# Design review: a minibinder for an activator of HSP90 ATPase

The target was an activator of HSP90 ATPase from Alphaproteobacteria, possibly a single domain of it, and the binder was a 71-residue helical minibinder. All structures and binding changes described here were computed by a model, and none was measured.

Target sequence: MTARSVQHGTIRLERRYKAAPARVFAAWAEPKARAQWDVPGRWVIAEQSFDFREGGRELKRFGPSDDPRFVADTLYLDIVPDRRIVFSYSMTSRGEPVSVSLTTVALSADGKGTRLLLVEQVAFLDGKDNAASREEGLTSMLDKIGESVTA

Starting design: SLGDQEFLSPSDAVDFLEWLLRTFKLSRRLRRRIERLIRRIQRAVRDQTMTLKLWRRFKREARKLGREAEQ

Predicted starting complex, target first:
Amino acid sequence: MTARSVQHGTIRLERRYKAAPARVFAAWAEPKARAQWDVPGRWVIAEQSFDFREGGRELKRFGPSDDPRFVADTLYLDIVPDRRIVFSYSMTSRGEPVSVSLTTVALSADGKGTRLLLVEQVAFLDGKDNAASREEGLTSMLDKIGESVTA
Amino acid sequence: SLGDQEFLSPSDAVDFLEWLLRTFKLSRRLRRRIERLIRRIQRAVRDQTMTLKLWRRFKREARKLGREAEQ
């Protein structure tokens, strides 16, 4: 698409969920819960190795069911149950680099519910993606979390 | 349907539009519209002028062109 380049972005999103922090945290920690929100739209997770702990790695292949071309490769760096998740991840499409990110998720009580703050700092590689489209994808996933924890 | 296409990133949308150009017999007018949309998307990425509103518009335009190409 473009010459070799790096462009940086920071995305900040806040959500309030009616579910308690432990329930929201479980949406991240449990593989079956993760599958309900961790792909865009009607895409699928075609393969996943899942190791949700500090130092754990997660490899997720996903996309349309007939073309699951994306791979997210995640390293969990800091996990405080019910309160905080910090991880890095890279994204490739058909083996080509798209981005590298550092992401923090902070949970706090909001009455009986939860305030979630997500901050993602990202290096976009070679013009493959950008902050606007990443923000839309993250927004969609956070909204799906809300649906899954209040159903 | 090509009108229901999902896009994760601008490069996804460009790949789809280029695939339309390779795959379908297109009128000269439709081909030019697809090529112009590709250039607009690439320019917005290069110039860092992509807003969420503009990205949503680009996705809608790409889906419309997909529907027209398969007709």

The binder's opening loop laid E6 against target W43, L8 against W43, F62 and F70, and S9 against D129. In helix 1, P10 touched target D129 and S133, S11 hydrogen-bonded to the backbone of target K128, and D12 paired with target R69. Further along, binder V45, Q48 and M50 met target G127, Q7 and the N130/A132 patch, respectively. Helix 3 gathered L52, W55, R56 and K59 around target E136.

Each variant was made from the best design so far, called the working design, and compared with it.

## The opening loop and the target's aromatic patch

S11K/T51L replaced the serine bonded to target K128 and a threonine that grazed target A132. The change seemed to hurt predicted binding badly, and the model could not place the binder reliably. A lysine beside target K128 may have been repelled, though neither mutation was tested alone.

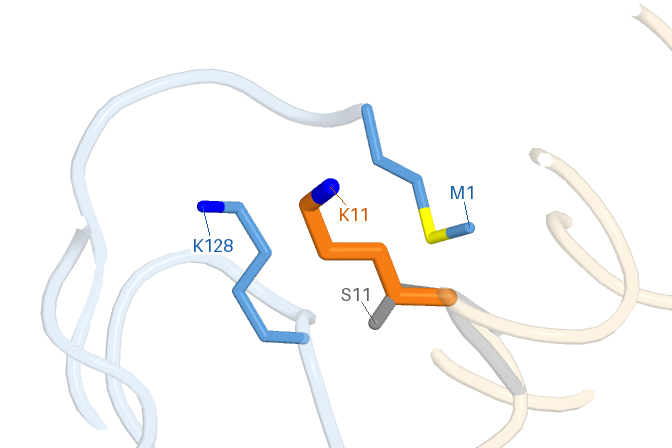
S11K laid onto the earlier design's pose near target M1 and K128, with the old side chain gray, the new one orange and target residues blue. Only one of the repeated predictions is pictured each time, with dashes for its possible hydrogen bonds; only those that persist from model to model count as bonds in the text.

E6R/R56M reversed a charge resting on target W43 and removed an arginine paired with target E136. Predicted recognition was poorer than in the working design. No dependable pose emerged to show which mutation was responsible.

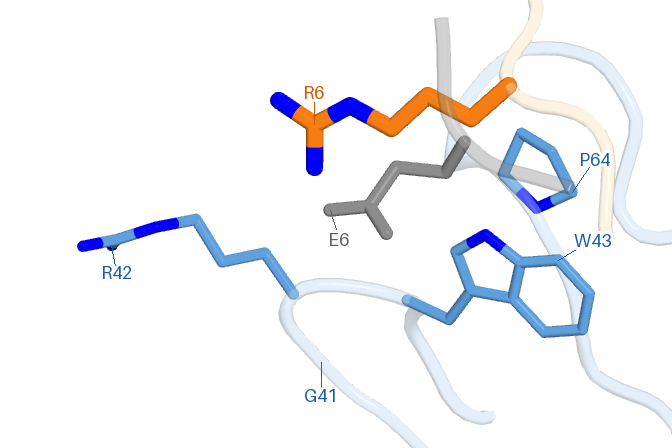
E6R beside target G41, R42, W43 and P64.

E6D/L8V shortened both the glutamate on target W43 and the leucine on target W43, F62 and F70. Predicted affinity was severely compromised, and the binder's placement became uncertain. Valine may have lacked the reach to fill the space among those rings, although D6 could also have contributed.

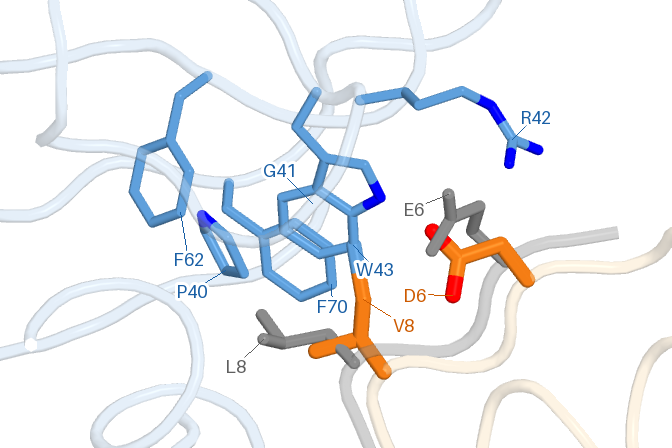
E6D/L8V near target W43, F62 and F70.

S9F put an aromatic ring in place of a serine that touched only target D129. The change seemed to help predicted binding greatly and was carried forward. F9 kept that contact and reached target F70, M91 and V98, plausibly burying nonpolar surface that serine had left open.

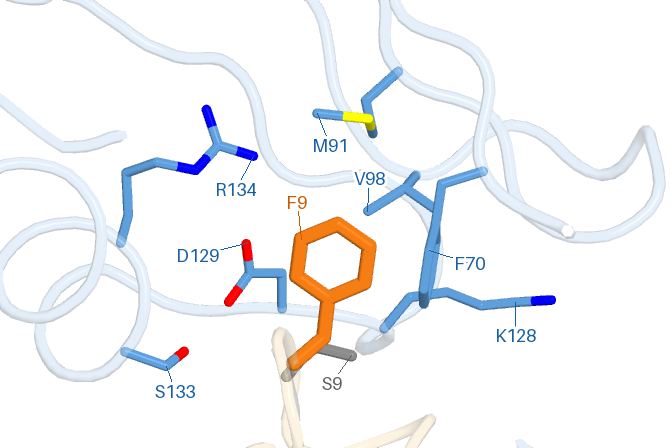
S9F among target F70, M91, V98 and D129.

E6A trimmed the glutamate lying against target W43. Modelled recognition was about equal to that of the working design, so E6 stayed. Alanine still touched the tryptophan, suggesting that this contact needed neither charge nor length.

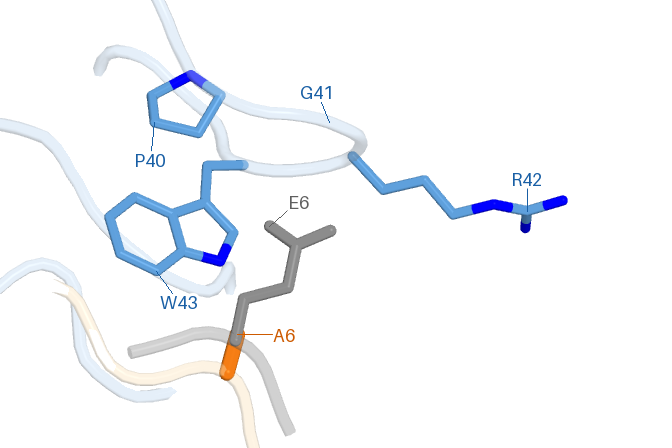
E6A beside target P40, G41, R42 and W43.

F9L/S11Q exchanged the ring on target F70, M91, V98 and D129 for leucine and lengthened the residue bonded to target K128. Predicted affinity was essentially unaltered, and neither mutation was kept. L9 lost target M91, which binder L8 picked up, while Q11 had no lasting contact. Small shifts elsewhere may have offset the losses.

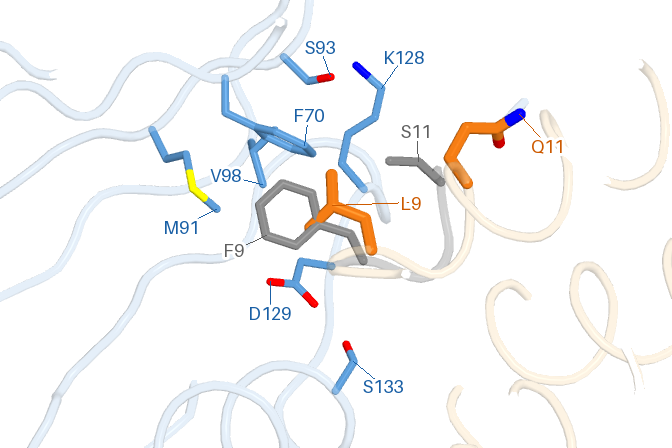
F9L/S11Q with target F70, M91, V98, K128 and D129.

L8F/S11G enlarged the leucine in the target's aromatic patch and removed the serine side chain at target K128. The change seemed to hurt modelled binding greatly. F8 added target P40 and M91 to its contacts, and G11 kept the backbone hydrogen bond, but binder W55 lost its packing against target E136. The bulkier ring may have altered how the binder sat.

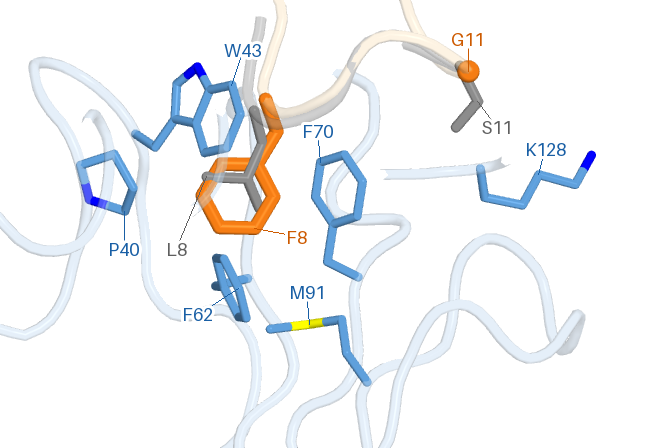
L8F/S11G with target P40, W43, F62, F70, M91 and K128.

L8D/Q48L put a charge into the same patch and replaced the glutamine on target Q7 with leucine. Predicted recognition was far poorer than in the working design, with no trustworthy pose. Burying a carboxylate among aromatic rings is generally costly and offered a likely explanation, though the share due to Q48L was unknown.

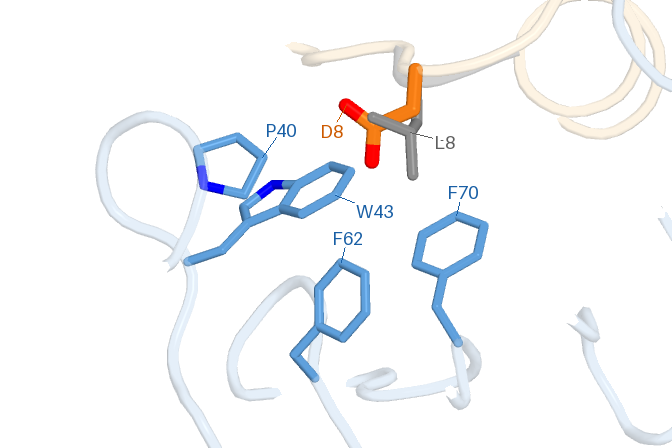
L8D laid onto the earlier design's pose near target P40, W43, F62 and F70.

## Helix 3 at target E136 and helix 1 at target K128

Q48E/L52I made the residue on target Q7 acidic and moved the branch point of the leucine on target E136. Predicted affinity improved, and both mutations entered the working design. E48 gained a hydrogen bond to target Q7, I52 spread across target A132, E135 and E136, and binder R56 added packing to its salt bridge. Either the new bond or the closer fit could have supplied the gain.

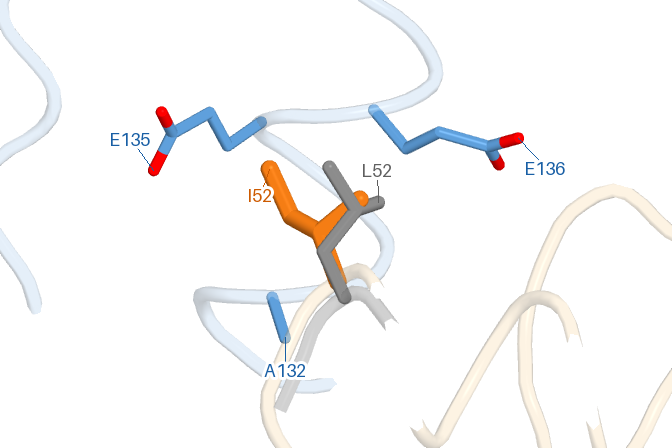
L52I against target A132, E135 and E136.

L8M/R56I changed the leucine on target W43, F62 and F70 and the arginine paired with target E136. The change seemed to do little to predicted binding and was not retained. M8 held the same aromatic contacts, while I56 only brushed the glutamate. The salt bridge appeared dispensable, perhaps because binder K59 also supplied one.

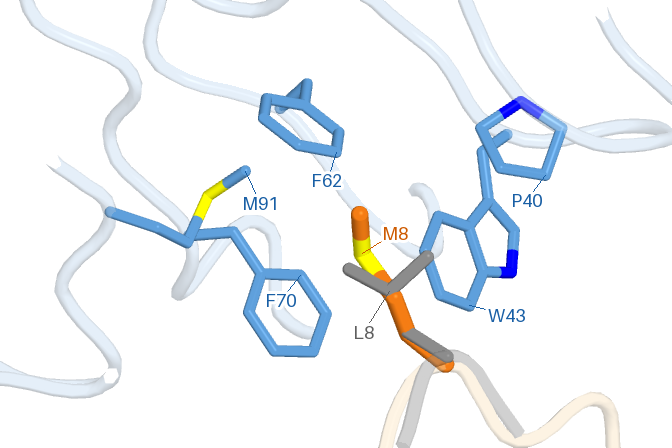
L8M among target P40, W43, F62, F70 and M91.

F9N/S11G removed the ring on target F70, M91, V98 and D129, along with the hydroxyl bonded to target K128. Predicted recognition improved over the working design, and both mutations were carried forward. N9 touched only target D129, and G11 kept just the backbone bond. These reduced contacts did not explain the gain, though asparagine and glycine might have eased the backbone's entry into helix 1.

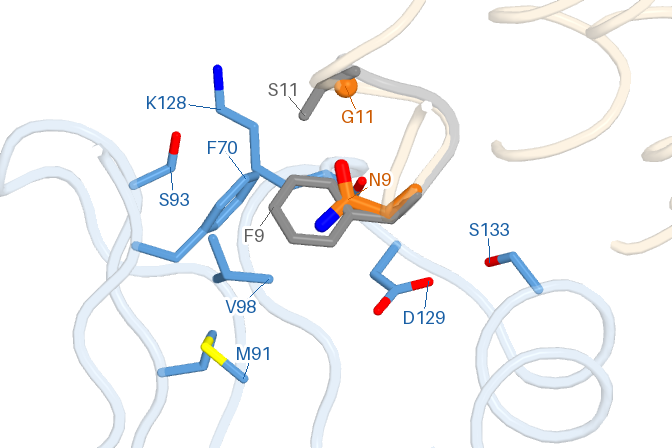
F9N/S11G near target F70, M91, V98, K128 and D129.

G11W/I52M added a large ring at the backbone contact with target K128 and replaced the isoleucine on target A132, E135 and E136. Computed affinity was compromised. W11 kept the backbone bond and reached target S93, E96 and V98, binder D15 paired with target R94, and M52 retained the isoleucine's partners. The broader interface offered no clear reason for the decline.

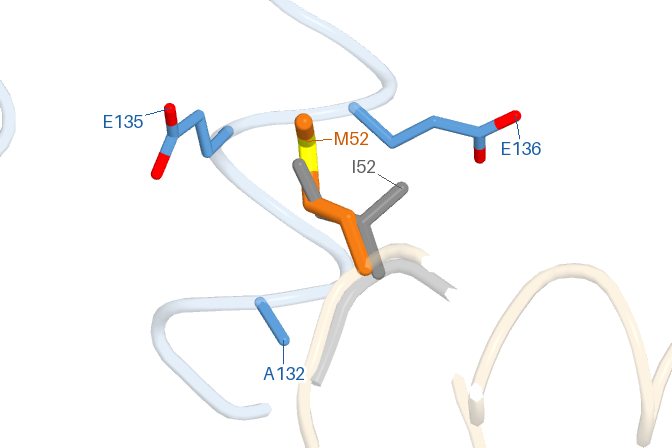
I52M against target A132, E135 and E136.

R56K swapped the arginine paired with target E136 for another basic residue. The change seemed to leave predicted binding about where it was, and R56 stayed. K56 lay against the glutamate without a salt bridge, further suggesting that this ion pair contributed little.

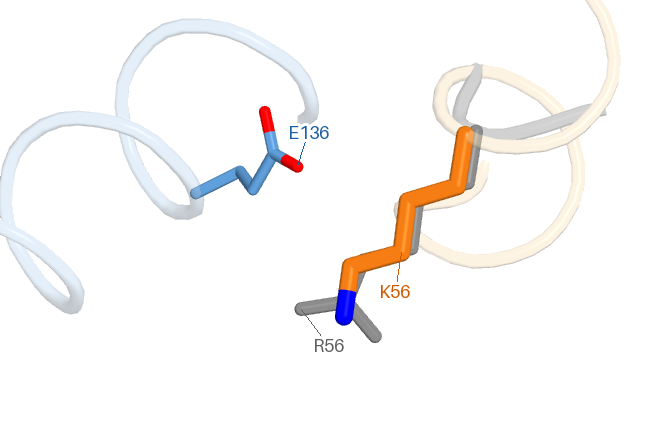
R56K beside target E136.

P10R/W55Y replaced the proline on target D129 and S133 and the tryptophan that lay on target S133 and hydrogen-bonded to E136. Modelled recognition was far poorer than in the working design, and no reliable arrangement was found. Losing the proline's rigidity, the indole's broad face or both could have been responsible.

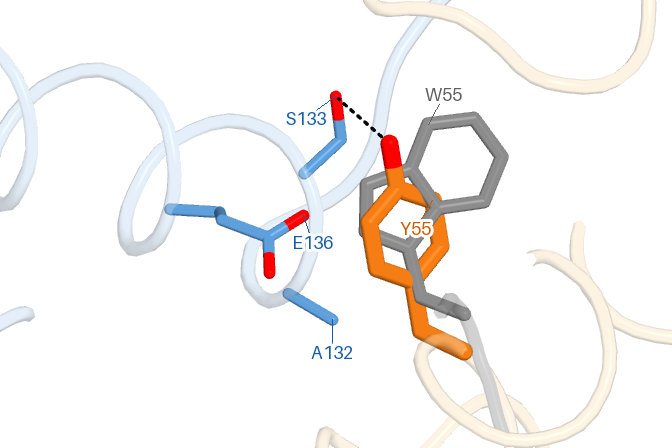
W55Y near target A132, S133 and E136.

## The aromatic patch and the edge around target Q7 and N130

L8M/N9F changed the leucine, which by then touched target M91 as well as the aromatic patch, and the asparagine on target D129. Predicted affinity was roughly unaltered, and the working design stood. M8 lost target M91, while F9 added target F70 and V98. With G11 present, phenylalanine apparently offered no clear advantage over asparagine, unless M8 masked it.

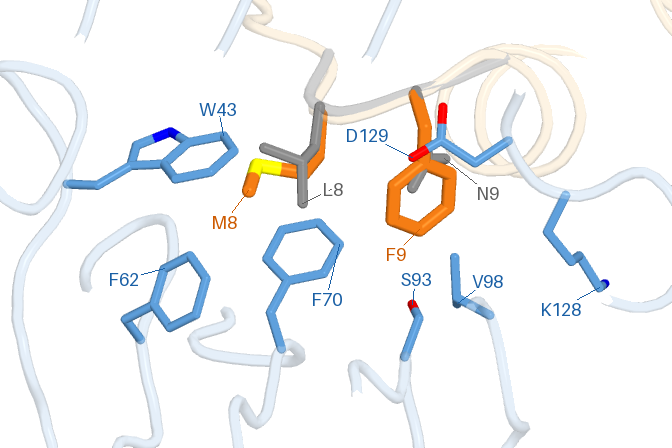
L8M/N9F with target W43, F62, F70, V98 and D129.

D12E/M50N lengthened the aspartate at target R69 and F70 and put a polar residue in place of the methionine on target N130 and A132. The change seemed to hurt predicted binding. E12 kept its contacts and N50 hydrogen-bonded to target N130, but binder I52 and W55 lost packing against target E136, and P10 left target S133. Either mutation may have nudged the binder out of position.

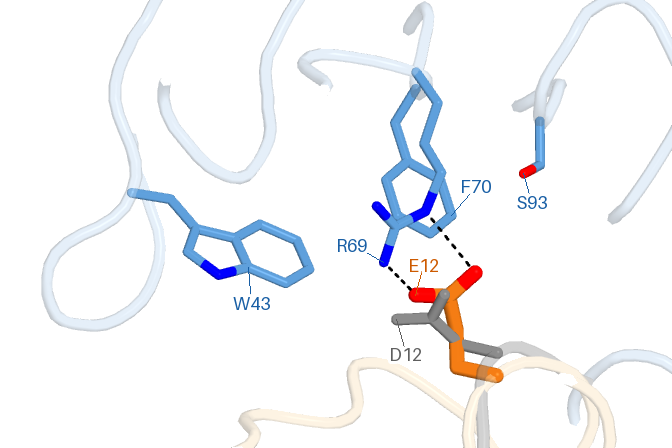
D12E near target W43, R69, F70 and S93.

L8A/E48I cut back the leucine in the aromatic patch and replaced the glutamate hydrogen-bonded to target Q7. Predicted recognition fell far below that of the working design, and the pose was uncertain. Alanine probably left a gap among the rings, and isoleucine's side chain could not hydrogen-bond, but the two effects were not separated.

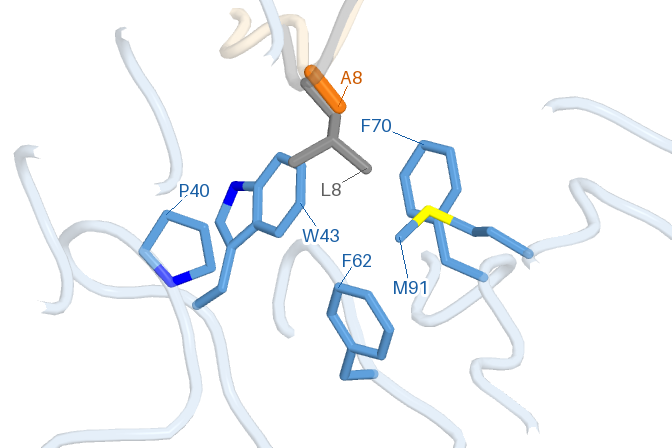
L8A among target P40, W43, F62, F70 and M91.

V45A shrank a helix 2 residue that rested on target G127 and made a backbone hydrogen bond to target Q7. Predicted affinity was compromised. A45 only skimmed target Q7, G127 and N130, and binder M50 lost target A132. Valine's bulk probably supported this edge of the interface.

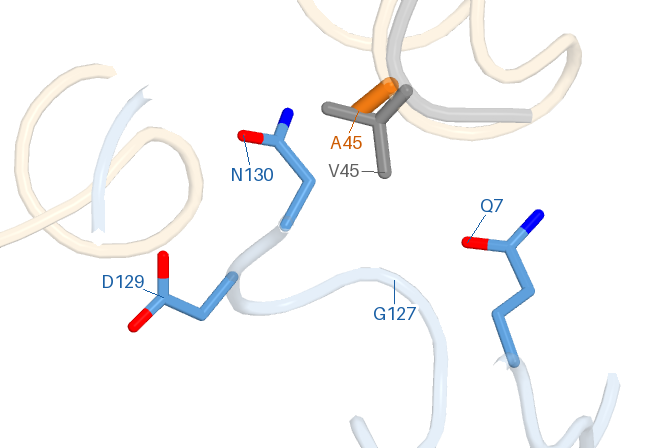
V45A near target Q7, G127, D129 and N130.

## The whole interface

The best design came from the F9N/S11G variant and differed from the start by S9N/S11G/Q48E/L52I. It was predicted to bind far better than the starting design, and its interface was modelled with confidence.

Final design: SLGDQEFLNPGDAVDFLEWLLRTFKLSRRLRRRIERLIRRIQRAVRDETMTIKLWRRFKREARKLGREAEQ

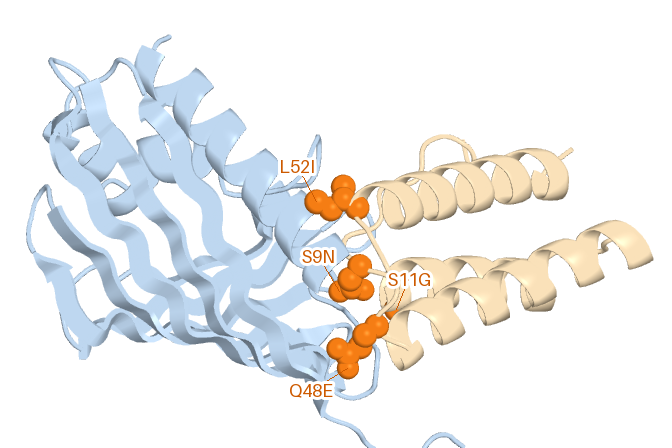
The final complex, with the target pale blue, the binder pale orange and the side chains that differ from the start shown as orange spheres.

The predictions favored a medium-sized nonpolar side chain at binder position 8, leucine or methionine, against target W43, F62 and F70. Every variant with a smaller, charged or aromatic residue there fared far worse, although each carried a second mutation. At position 9, phenylalanine was much better than serine, but a ring was not required, since leucine served alongside Q11 and asparagine alongside G11. Glycine at position 11 sufficed for the backbone bond to target K128, whereas lysine and tryptophan appeared only in poorer variants.

Elsewhere on the binder, the predictions favored valine over alanine at position 45, and the pairing of E48, a hydrogen-bond acceptor for target Q7, with a branched I52 against the target's helix. P10, D12, M50 and W55 were best left in place, on the evidence of paired mutations alone. K59 supplied a salt bridge to target E136 but was never varied, while position 6 tolerated alanine and position 56 did not need its salt bridge. Overall, the predictions favored a close fit at the aromatic patch and around target E136, and argued against adding bulk merely to gain contacts.